# Reading a Nanobody Interface, One Mutation at a Time

The target was a pentapeptide repeat-containing protein from Hyphomicrobiales, possibly one domain of a longer chain. Proteins of this family are built from five-residue repeats that wind into a regular, four-sided coil.

Target sequence: MTQAARGETRREFRIDLSGTFIRRTDLSNADLEGADLRGADCAFVNFRGANLRDAMLDGTNLKGADLTGVRNLTRAQIARAIIDDQTILPSALAE

The binder was a nanobody, a single antibody domain that usually contacts its target through three loops, CDR1, CDR2 and CDR3. Its residues are numbered sequentially along the chain shown, not by an antibody scheme.

Starting nanobody: EVQLVESGGGVVQPGGSLRLSCVASRIDFGLNFFAWYRQTPGNQRDWLATILPDSGTKYADSVKGRFTVSRDNAKNTVYLQMNSLRPEDTALYYCRDITKSYWGQGTLVTVSS

This is the structural model for those sequences.
């Protein structure tokens, strides 16, 4: 029995973008708190100023992505993602 | 300024169908991500479905197989086709432009015998 079939429904407010191909799109200033981005292809996406609090980034392709000014992103979250030397990290996380 | 106007809500019997529309203005519609949410009194909005610029889709488990989101870029419109409606689907339904974080005003769906 899925959660959707029972009378006391678990609330689902998290947007699911897992496994999607969203390369080179503009998500600047987007509110992606809690978003499921696991396995998504986010290469060269503009995330400038987006809110990534609690976003799931396991296996997320962030090669070339622009994370300048991203809010609420932790080092633990980014460690689960795939980055390269073209990924622009927010200053708090830049090495 | 972006404006999103939802329509197509109404009263329907259990097992029935409705098609909701969300017309967007003053945006570059073809590049934007849209989502549908719904809200019951006393609760926050629940996510239902997402549609990408390339028409890729994702659905919440509670509506998968019953609801279909689609888009018509020529009409700047996002649709939500709702089939096999149940009383628990009664809610205010919102369209959201994820890319710009804008919300519509909502359209009411009531499923009642």
């Amino acid at each position: 029995m899925t959660q959707a079939a029972r009378g006391e429904t678990r609330r689902e407010f998290r947007i699911d973008l897992s496994g999607t191909f969203i390369r080179r799109t503009d998500l600047s200033n987007a509110d992606l708190e809690g978003a499921d981005l696991r396995g998504a292809d986010c290469a060269f996406v503009n995330f400038r100023g987006a809110n990534l609090r609690d976003a799931m980034l396991d296996g997320t392709n962030l090669k070339g992505a622009d994370l300048t000014g991203v809010r609420n992103l932790t080092r633990a979250q980014i460690a689960r993602a795939i980055i390269d030397d073209q990924t622009i990290l927010p200053s708090a996380l830049a090495e | 300024e972006v404006q999103l106007v939802e329509s197509g809500g109404g009263v329907v019997q259990p097992g029935g169908s409705l098609r909701l529309s969300c017309v967007a203005s003053r945006i570059d519609f073809g590049l934007n991500f849209f989502a549908w949410y719904r809200q019951t009194p006393g609760n926050q909005r629940d996510w239902l479905a997402t549609i990408l610029p390339d028409s890729g889709t994702k659905y919440a488990d509670s509506v998968k197989g019953r609801f279909t989101v689609s888009r018509d870029n020529a009409k700047n419109t996002v649709y939500l086709q709702m089939n096999s409606l149940r009383p628990e689907d009664t809610a205010l339904y919102y369209c959201r432009d994820i890319t710009k974080s804008y919300w519509g005003q909502g359209t009411l769906v009531t499923v009642s015998s």

The site lay in target loops between Arg11 and Leu32. It mixed nonpolar side chains (Ile15, Leu17, Ile22, Leu27) with acidic ones (Glu12, Asp16, Asp26, Asp31). In the starting model, the binder's Phe33 and Leu52 covered nonpolar surface, Lys58 reached Asp16 and Ser18, and Arg96 and Ser101 bonded to the backbone of Asp31.

Everything here is computed, not measured: the structures are models, and each change in binding reflects how a structure prediction model scored that variant's interface. Each step mutated the current lead, meaning the best design so far.

## Step 1: Asp54 to Thr, Lys58 to Ile, Ser101 to Thr

The first two mutations sat in CDR2 and the third in CDR3. Together they were predicted to be strongly unfavorable for binding, and the current lead stayed as it was.

In the lead, Lys58 packed on the target's Asp16 and Thr20 and hydrogen-bonded to Ser18, both to its side chain and to its backbone. Ser101 bonded to the backbone of Asp31, while Asp54 only brushed Phe21. The model found no placement of the variant it could trust, so there were no new contacts to read. One plausible factor is that isoleucine cannot replace the hydrogen bonds of lysine, but the three changes were not separated.

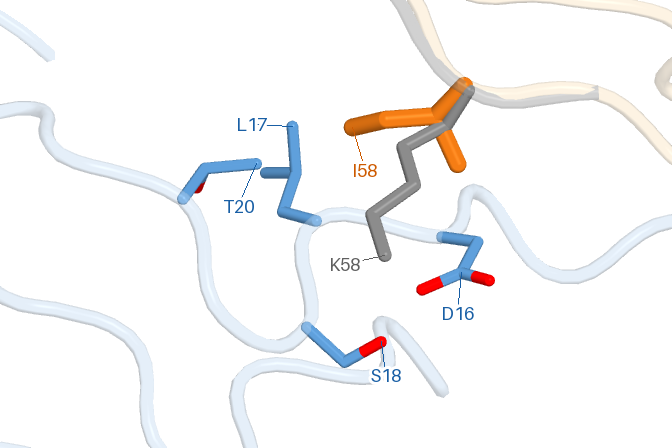
Close-up of Lys58 to Ile, laid onto the earlier design's pose, with the old side chain gray, the new one orange, and target residues Asp16, Leu17, Ser18 and Thr20 blue. In every panel, a dashed line is a polar contact in that particular model; some don't hold up in repeat predictions, and the text doesn't count them.

## Step 2: Lys58 to His

This was a single mutation in CDR2. I'd call Lys58 to His a clear loser for binding the target, as predicted, and the lead was kept.

The lysine's contacts with Asp16, Ser18 and Thr20 were again at stake, and again the model could not settle on a reliable arrangement. Histidine is shorter and usually carries little positive charge, which probably suits a spot beside Asp16 less well.

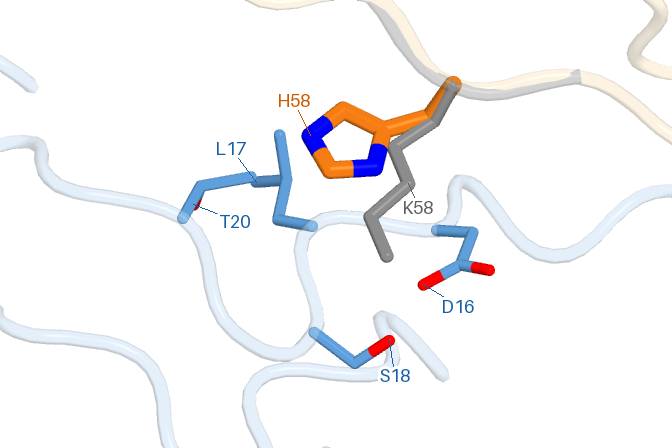
Close-up of Lys58 to His, laid onto the earlier design's pose, with target residues Asp16, Leu17, Ser18 and Thr20.

## Step 3: Leu52 to Met, Lys58 to Asn

Both mutations were in CDR2. Predicted outcome of the pair: strongly destabilizes the complex with the target. The current lead did not change.

Leu52 had packed on the target's Thr20 and Ile22, next to the contacts made by Lys58. No dependable pose emerged for the double variant. Asparagine is polar but short and uncharged, so it may have been a poor stand-in for lysine. Methionine is nonpolar like leucine, and its own effect cannot be judged from this pair.

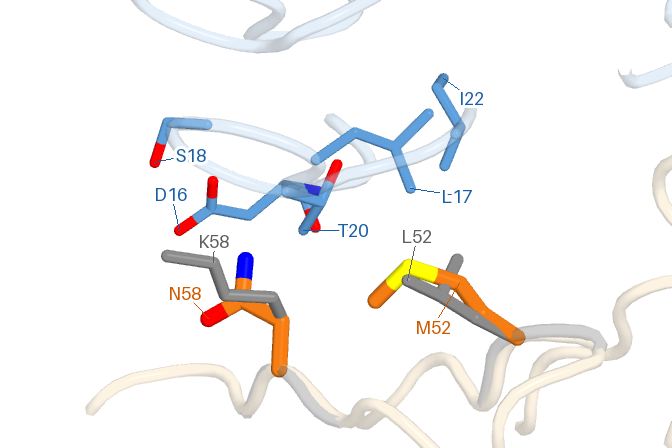
Close-up of Lys58 to Asn and Leu52 to Met, laid onto the earlier design's pose, with target residues Asp16, Leu17, Ser18, Thr20 and Ile22.

## Step 4: Leu31 to Arg, Thr99 to Ile

The first mutation was in CDR1, the second in CDR3. The pair was predicted to be unfavorable for binding, though less severely than the changes before it, and the lead stood.

Residue 31 had no lasting contact with the target either before or after. Thr99 had only grazed Asp26, Ser28 and Ala30, whereas Ile99 packed on Leu27. Elsewhere, the binder's Trp47 lost its packing on Phe13, and Ser101 lost its hydrogen bond to the backbone of Asp31. Those losses may have outweighed the new nonpolar contact.

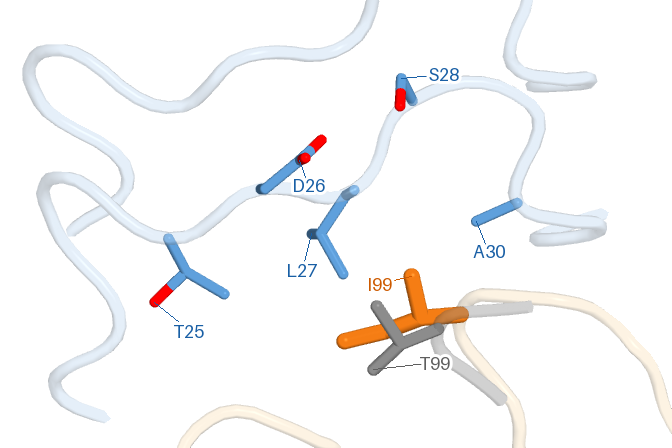
Close-up of Thr99 to Ile, with target residues Thr25, Asp26, Leu27, Ser28 and Ala30.

## Step 5: Leu52 to His

This mutation returned to CDR2, now alone. I'd call Leu52 to His a heavy loser for binding the target, going by the prediction. The lead was unchanged.

Leucine had packed on Thr20 and Ile22 of the target. With histidine, the model gave no trustworthy pose. A likely reason is that a polar ring is a weaker partner than leucine for a nonpolar residue such as Ile22.

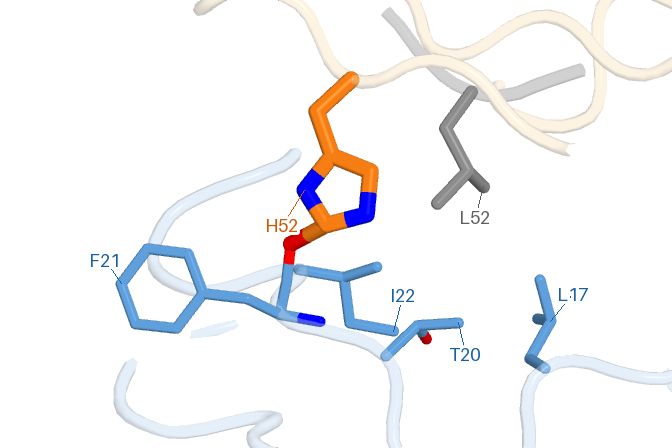
Close-up of Leu52 to His, with target residues Leu17, Thr20, Phe21 and Ile22.

## Step 6: Ile98 to Tyr

This mutation was in CDR3. Predicted outcome of Ile98 to Tyr: destabilizes the complex with the target. The lead was retained.

Ile98 had packed on Ile15. Tyr98 kept that contact and added Leu32, while the binder's Arg96 exchanged its hydrogen bond to the backbone of Asp31 for a salt bridge with the same residue. On paper that looks like a fair trade, so the contacts do not explain the loss.

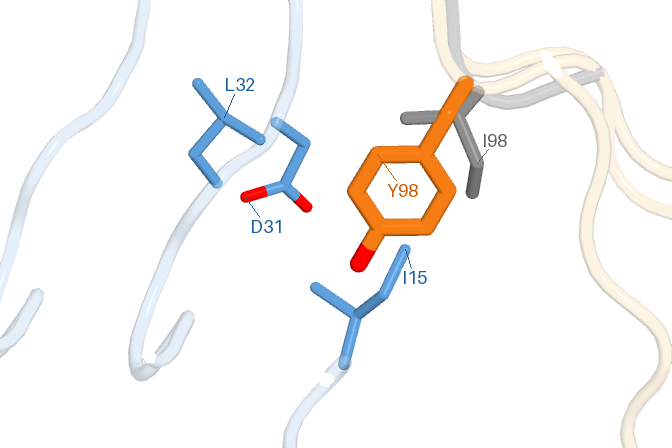
Close-up of Ile98 to Tyr, with target residues Ile15, Asp31 and Leu32.

## Step 7: Phe33 to His

This mutation was in CDR1. Phe33 to His was predicted to be roughly neutral for binding, and the lead, still with Phe33, was carried forward.

Phe33 had packed on Leu17, Ile22, Thr25 and Leu27. His33 kept only Thr25 and Leu27. The hydrogen bonds from Arg96 and Ser101 to the backbone of Asp31 also disappeared, but Lys58 now packed on Leu17 and Thr99 on Leu27. The gains may have roughly offset the losses.

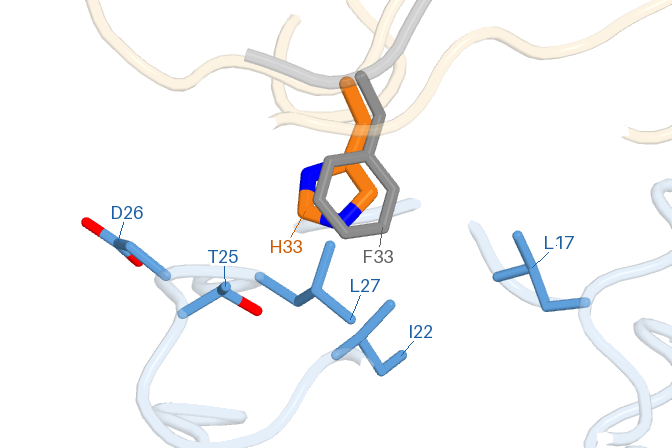
Close-up of Phe33 to His, with target residues Leu17, Ile22, Thr25, Asp26 and Leu27.

## Step 8: Lys58 to Tyr

Position 58 in CDR2 was mutated alone once more. I'd call Lys58 to Tyr a decided loser for binding the target, on the model's evidence. The lead remained in place.

Tyrosine is large and can form hydrogen bonds, yet the model could not place this variant with confidence. What tyrosine lacks is lysine's positive charge, and that may matter beside the acidic Asp16.

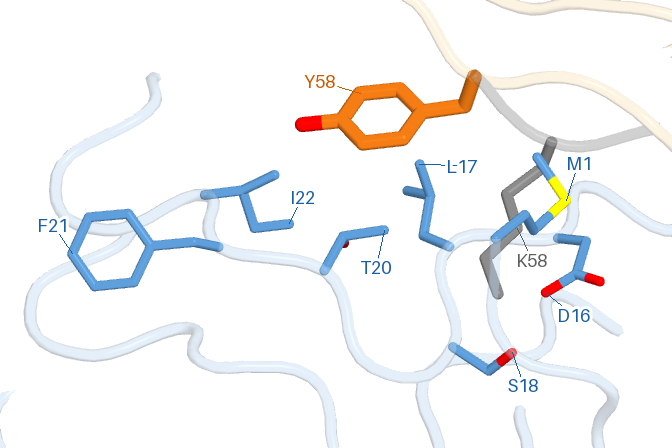
Close-up of Lys58 to Tyr, with target residues Met1, Asp16, Leu17, Ser18, Thr20, Phe21 and Ile22.

## Step 9: Gly56 to Ser, Thr99 to Asn

The first mutation was in CDR2, the second in CDR3. Predicted outcome of the pair: strongly stabilizes the complex with the target. The double variant became the current lead.

Residue 56 had no steady target contact before or after. At position 99, the threonine's light touches gave way to a side-chain hydrogen bond to the backbone of Asp26, plus packing on Leu27. Asparagine's polar side chain offers a plausible reason for the gain, but the two mutations were never tested apart.

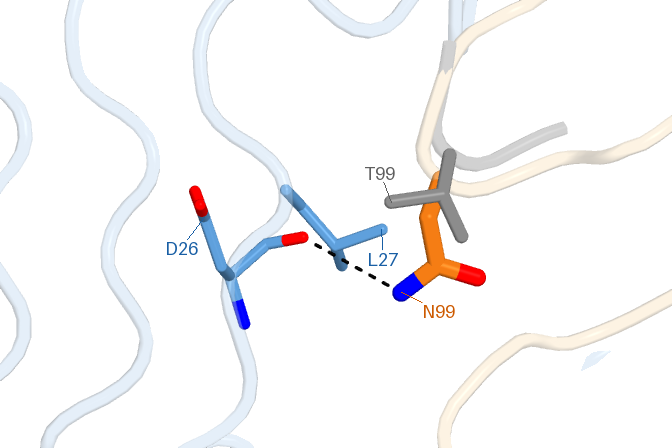
Close-up of Thr99 to Asn, with target residues Asp26 and Leu27.

## Step 10: Lys58 to Gln, Asn99 to Gly

These mutations fell in CDR2 and CDR3. The pair was predicted to be highly unfavorable for binding, so the lead kept both Lys58 and Asn99.

Lys58 still held Asp16, Ser18 and Thr20, and Asn99 held Asp26 and Leu27. For the double variant, the model offered no pose worth reading. Glutamine is polar but uncharged, and glycine has no side chain with which to bond or pack. Either change could have hurt, and the pair does not say which did.

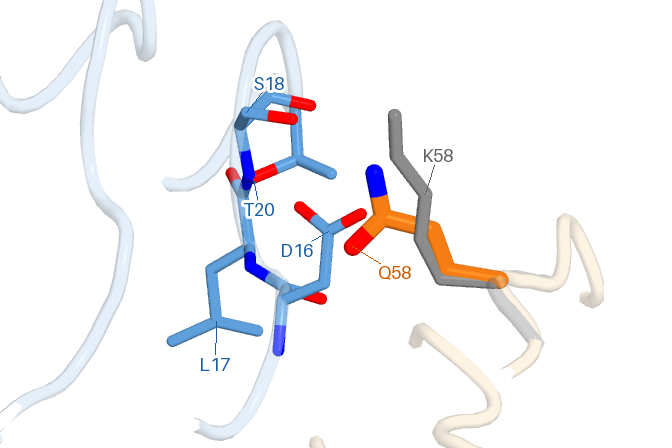
Close-up of Lys58 to Gln, laid onto the earlier design's pose, with target residues Asp16, Leu17, Ser18 and Thr20.

## Step 11: Leu52 to Asp

This was a single mutation in CDR2. I'd call Leu52 to Asp a loser for binding the target, again as a prediction, and the lead was not replaced.

In the current lead, Leu52 packed on Thr20, and Asp52 made only slight contact there. Phe33 picked up Thr20 but let go of Leu17, and Lys58 lost its bond to the side chain of Ser18. Lys100 gained a salt bridge with Asp26, evidently not enough to compensate. A charged side chain was probably a poor substitute for leucine's nonpolar one.

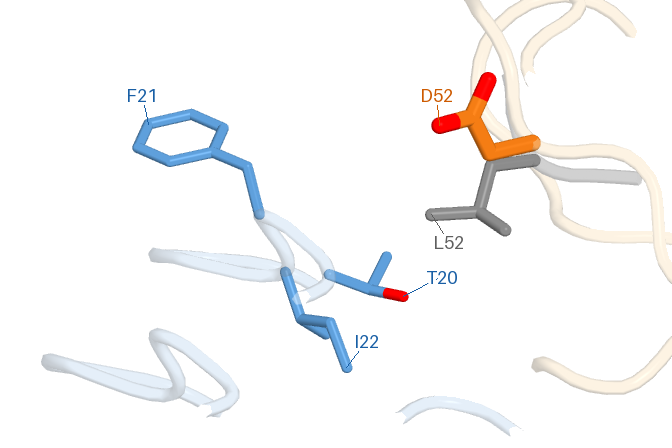
Close-up of Leu52 to Asp, with target residues Thr20, Phe21 and Ile22.

## Step 12: Phe33 to Leu

This mutation was in CDR1. Predicted outcome of Phe33 to Leu: stabilizes the complex with the target. The variant became the current lead.

Phe33 had packed on Leu17, Ile22 and Thr25. Leu33 faced the same three residues but touched them only lightly. Leucine is smaller and still nonpolar, so it remains compatible with these neighbors, but the contacts do not show why less packing should score better.

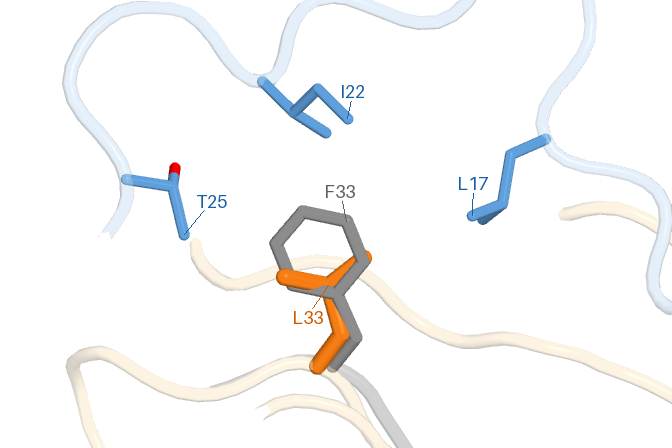
Close-up of Phe33 to Leu, with target residues Leu17, Ile22 and Thr25.

## Step 13: Leu31 to Arg, Leu33 to Phe, Asn99 to Ile

Two mutations were in CDR1 and one in CDR3, with position 33 going back to its original phenylalanine. The trio was predicted to be very unfavorable for binding, and the lead kept Leu31, Leu33 and Asn99.

Phe33 regained firm packing on Leu17, Ile22, Thr25 and Leu27. Ile99 still packed on Leu27 but lost the hydrogen bond to the backbone of Asp26, which a nonpolar side chain cannot make. Arg31 only skimmed Asp26. Arg96 gained a salt bridge with Asp31, while framework contacts from Asn43 to Arg11, and from Trp47 and Asp61 to Glu12, were lost. The blame cannot be divided among the three.

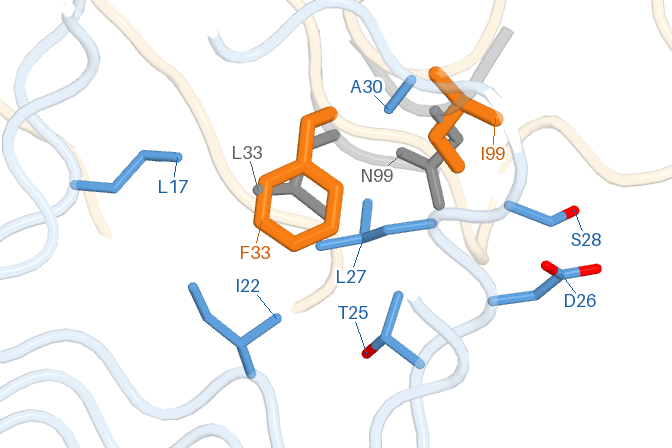
Close-up of Asn99 to Ile and Leu33 to Phe, with target residues Leu17, Ile22, Thr25, Asp26, Leu27, Ser28 and Ala30.

## Step 14: Ser101 to Tyr

This was a single mutation in CDR3. I'd call Ser101 to Tyr a serious loser for binding the target, in the model's estimate. The lead held.

The serine side chain had bonded to the backbone of Asp31. Tyr101 packed on Asp31 instead, and the hydrogen bond was gone. Tyrosine's much greater bulk may simply have been ill suited to this spot.

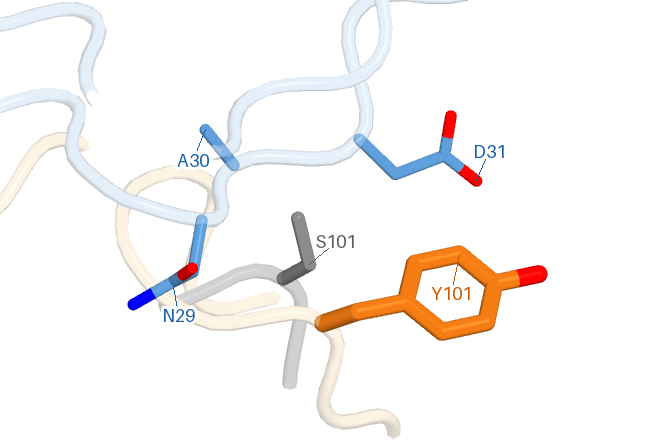
Close-up of Ser101 to Tyr, with target residues Asn29, Ala30 and Asp31.

## Step 15: Asn99 to His, Ser101 to Gly

Both mutations were in CDR3. Predicted outcome of the pair: severely destabilizes the complex with the target. The lead carried on unchanged.

His99 kept the hydrogen bond to the backbone of Asp26 but packed on Asp26 rather than Leu27. Gly101 had no steady contact, having no side chain to bond to Asp31. That missing bond may have contributed, though the pair leaves the shares open.

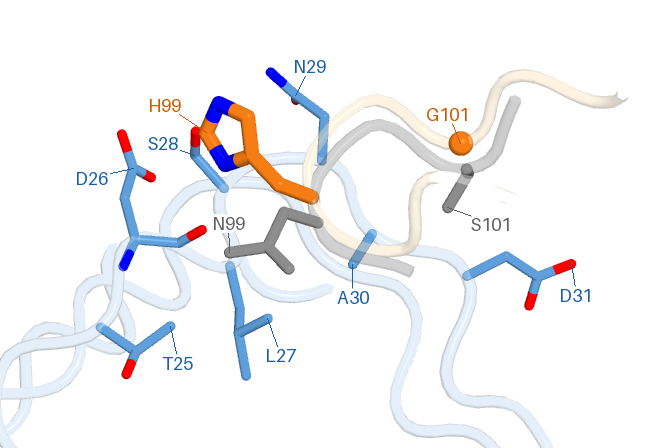
Close-up of Asn99 to His and Ser101 to Gly, with target residues Thr25, Asp26, Leu27, Ser28, Asn29, Ala30 and Asp31.

## Step 16: Gly30 to Arg, Asn32 to Tyr, Thr50 to Leu

The first two mutations were in CDR1, the third in CDR2. Together they were predicted to be favorable for binding, and the triple variant became the current lead.

Neither Arg30 nor Tyr32 made a steady target contact. Thr50 had lightly touched Ile15, Asp16 and Leu17, whereas Leu50 packed on Leu17, a natural match of nonpolar side chains. Lys100, itself unchanged, gained a salt bridge with Asp26 and hydrogen bonds to the side chain and backbone of Ser28. Which mutation drove the gain was not isolated.

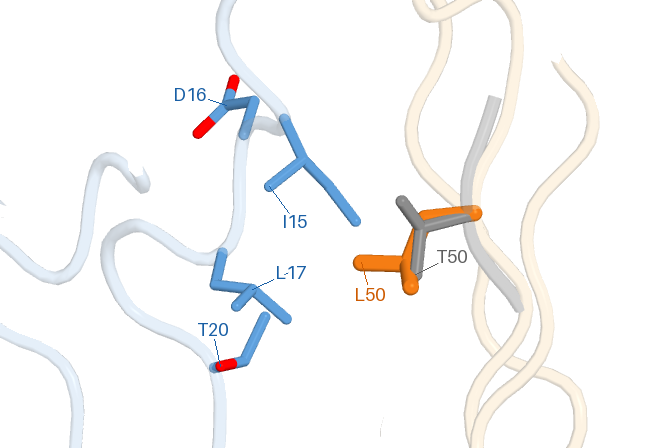
Close-up of Thr50 to Leu, with target residues Ile15, Asp16, Leu17 and Thr20.

## The final design

The variant from step 16 was the best overall, with predicted binding far better than the starting design's. It differed from the start by Arg30, Tyr32, Leu33, Leu50, Ser56 and Asn99.

Final nanobody: EVQLVESGGGVVQPGGSLRLSCVASRIDFRLYLFAWYRQTPGNQRDWLALILPDSSTKYADSVKGRFTVSRDNAKNTVYLQMNSLRPEDTALYYCRDINKSYWGQGTLVTVSS

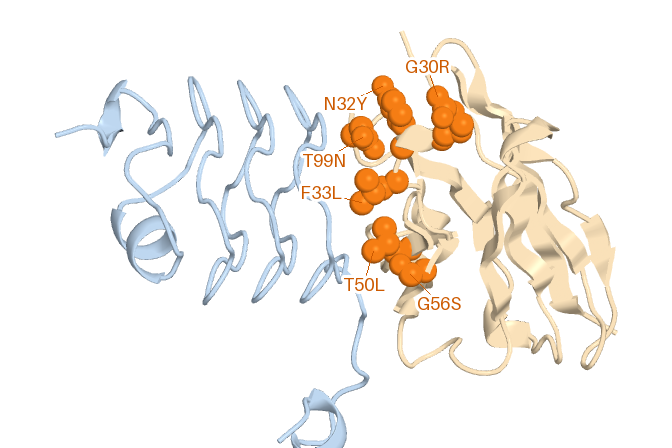
The whole final complex, with the target pale blue, the binder pale orange, and the side chains that differ from the start shown as orange spheres.

## What this target wants from a binder

The predictions favored a long, positively charged side chain at position 58, where lysine met Asp16 and Ser18. Histidine and tyrosine each failed there alone, and isoleucine, asparagine and glutamine failed in company with other changes. Position 52 called for a nonpolar side chain: leucine outdid histidine and aspartate, while methionine was never tested by itself.

In CDR3, asparagine looked best at 99, bonding to the backbone of Asp26 and packing on Leu27, although every test there included another mutation. Position 101 favored the small, polar serine. Tyrosine failed alone, and threonine and glycine failed in combinations. Isoleucine was preferred to tyrosine at 98. Arg96 and Lys100 paired with the acidic Asp31 and Asp26, but neither was mutated.

At position 33, leucine was favored over phenylalanine, so more packing was not always better. Leu50 suited Leu17, with its share of the credit unsettled. The framework also carried part of the interface, with Asn43, Gln44 and Asp46 at Arg11, and Trp47 and Ser62 at Glu12, all untested. Asp61 bonded to Glu12 through its backbone, yet placed like charges close together.

What to avoid, on these predictions, is giving up the lysine at 58, putting polar or charged groups at 52, or placing bulk at 101.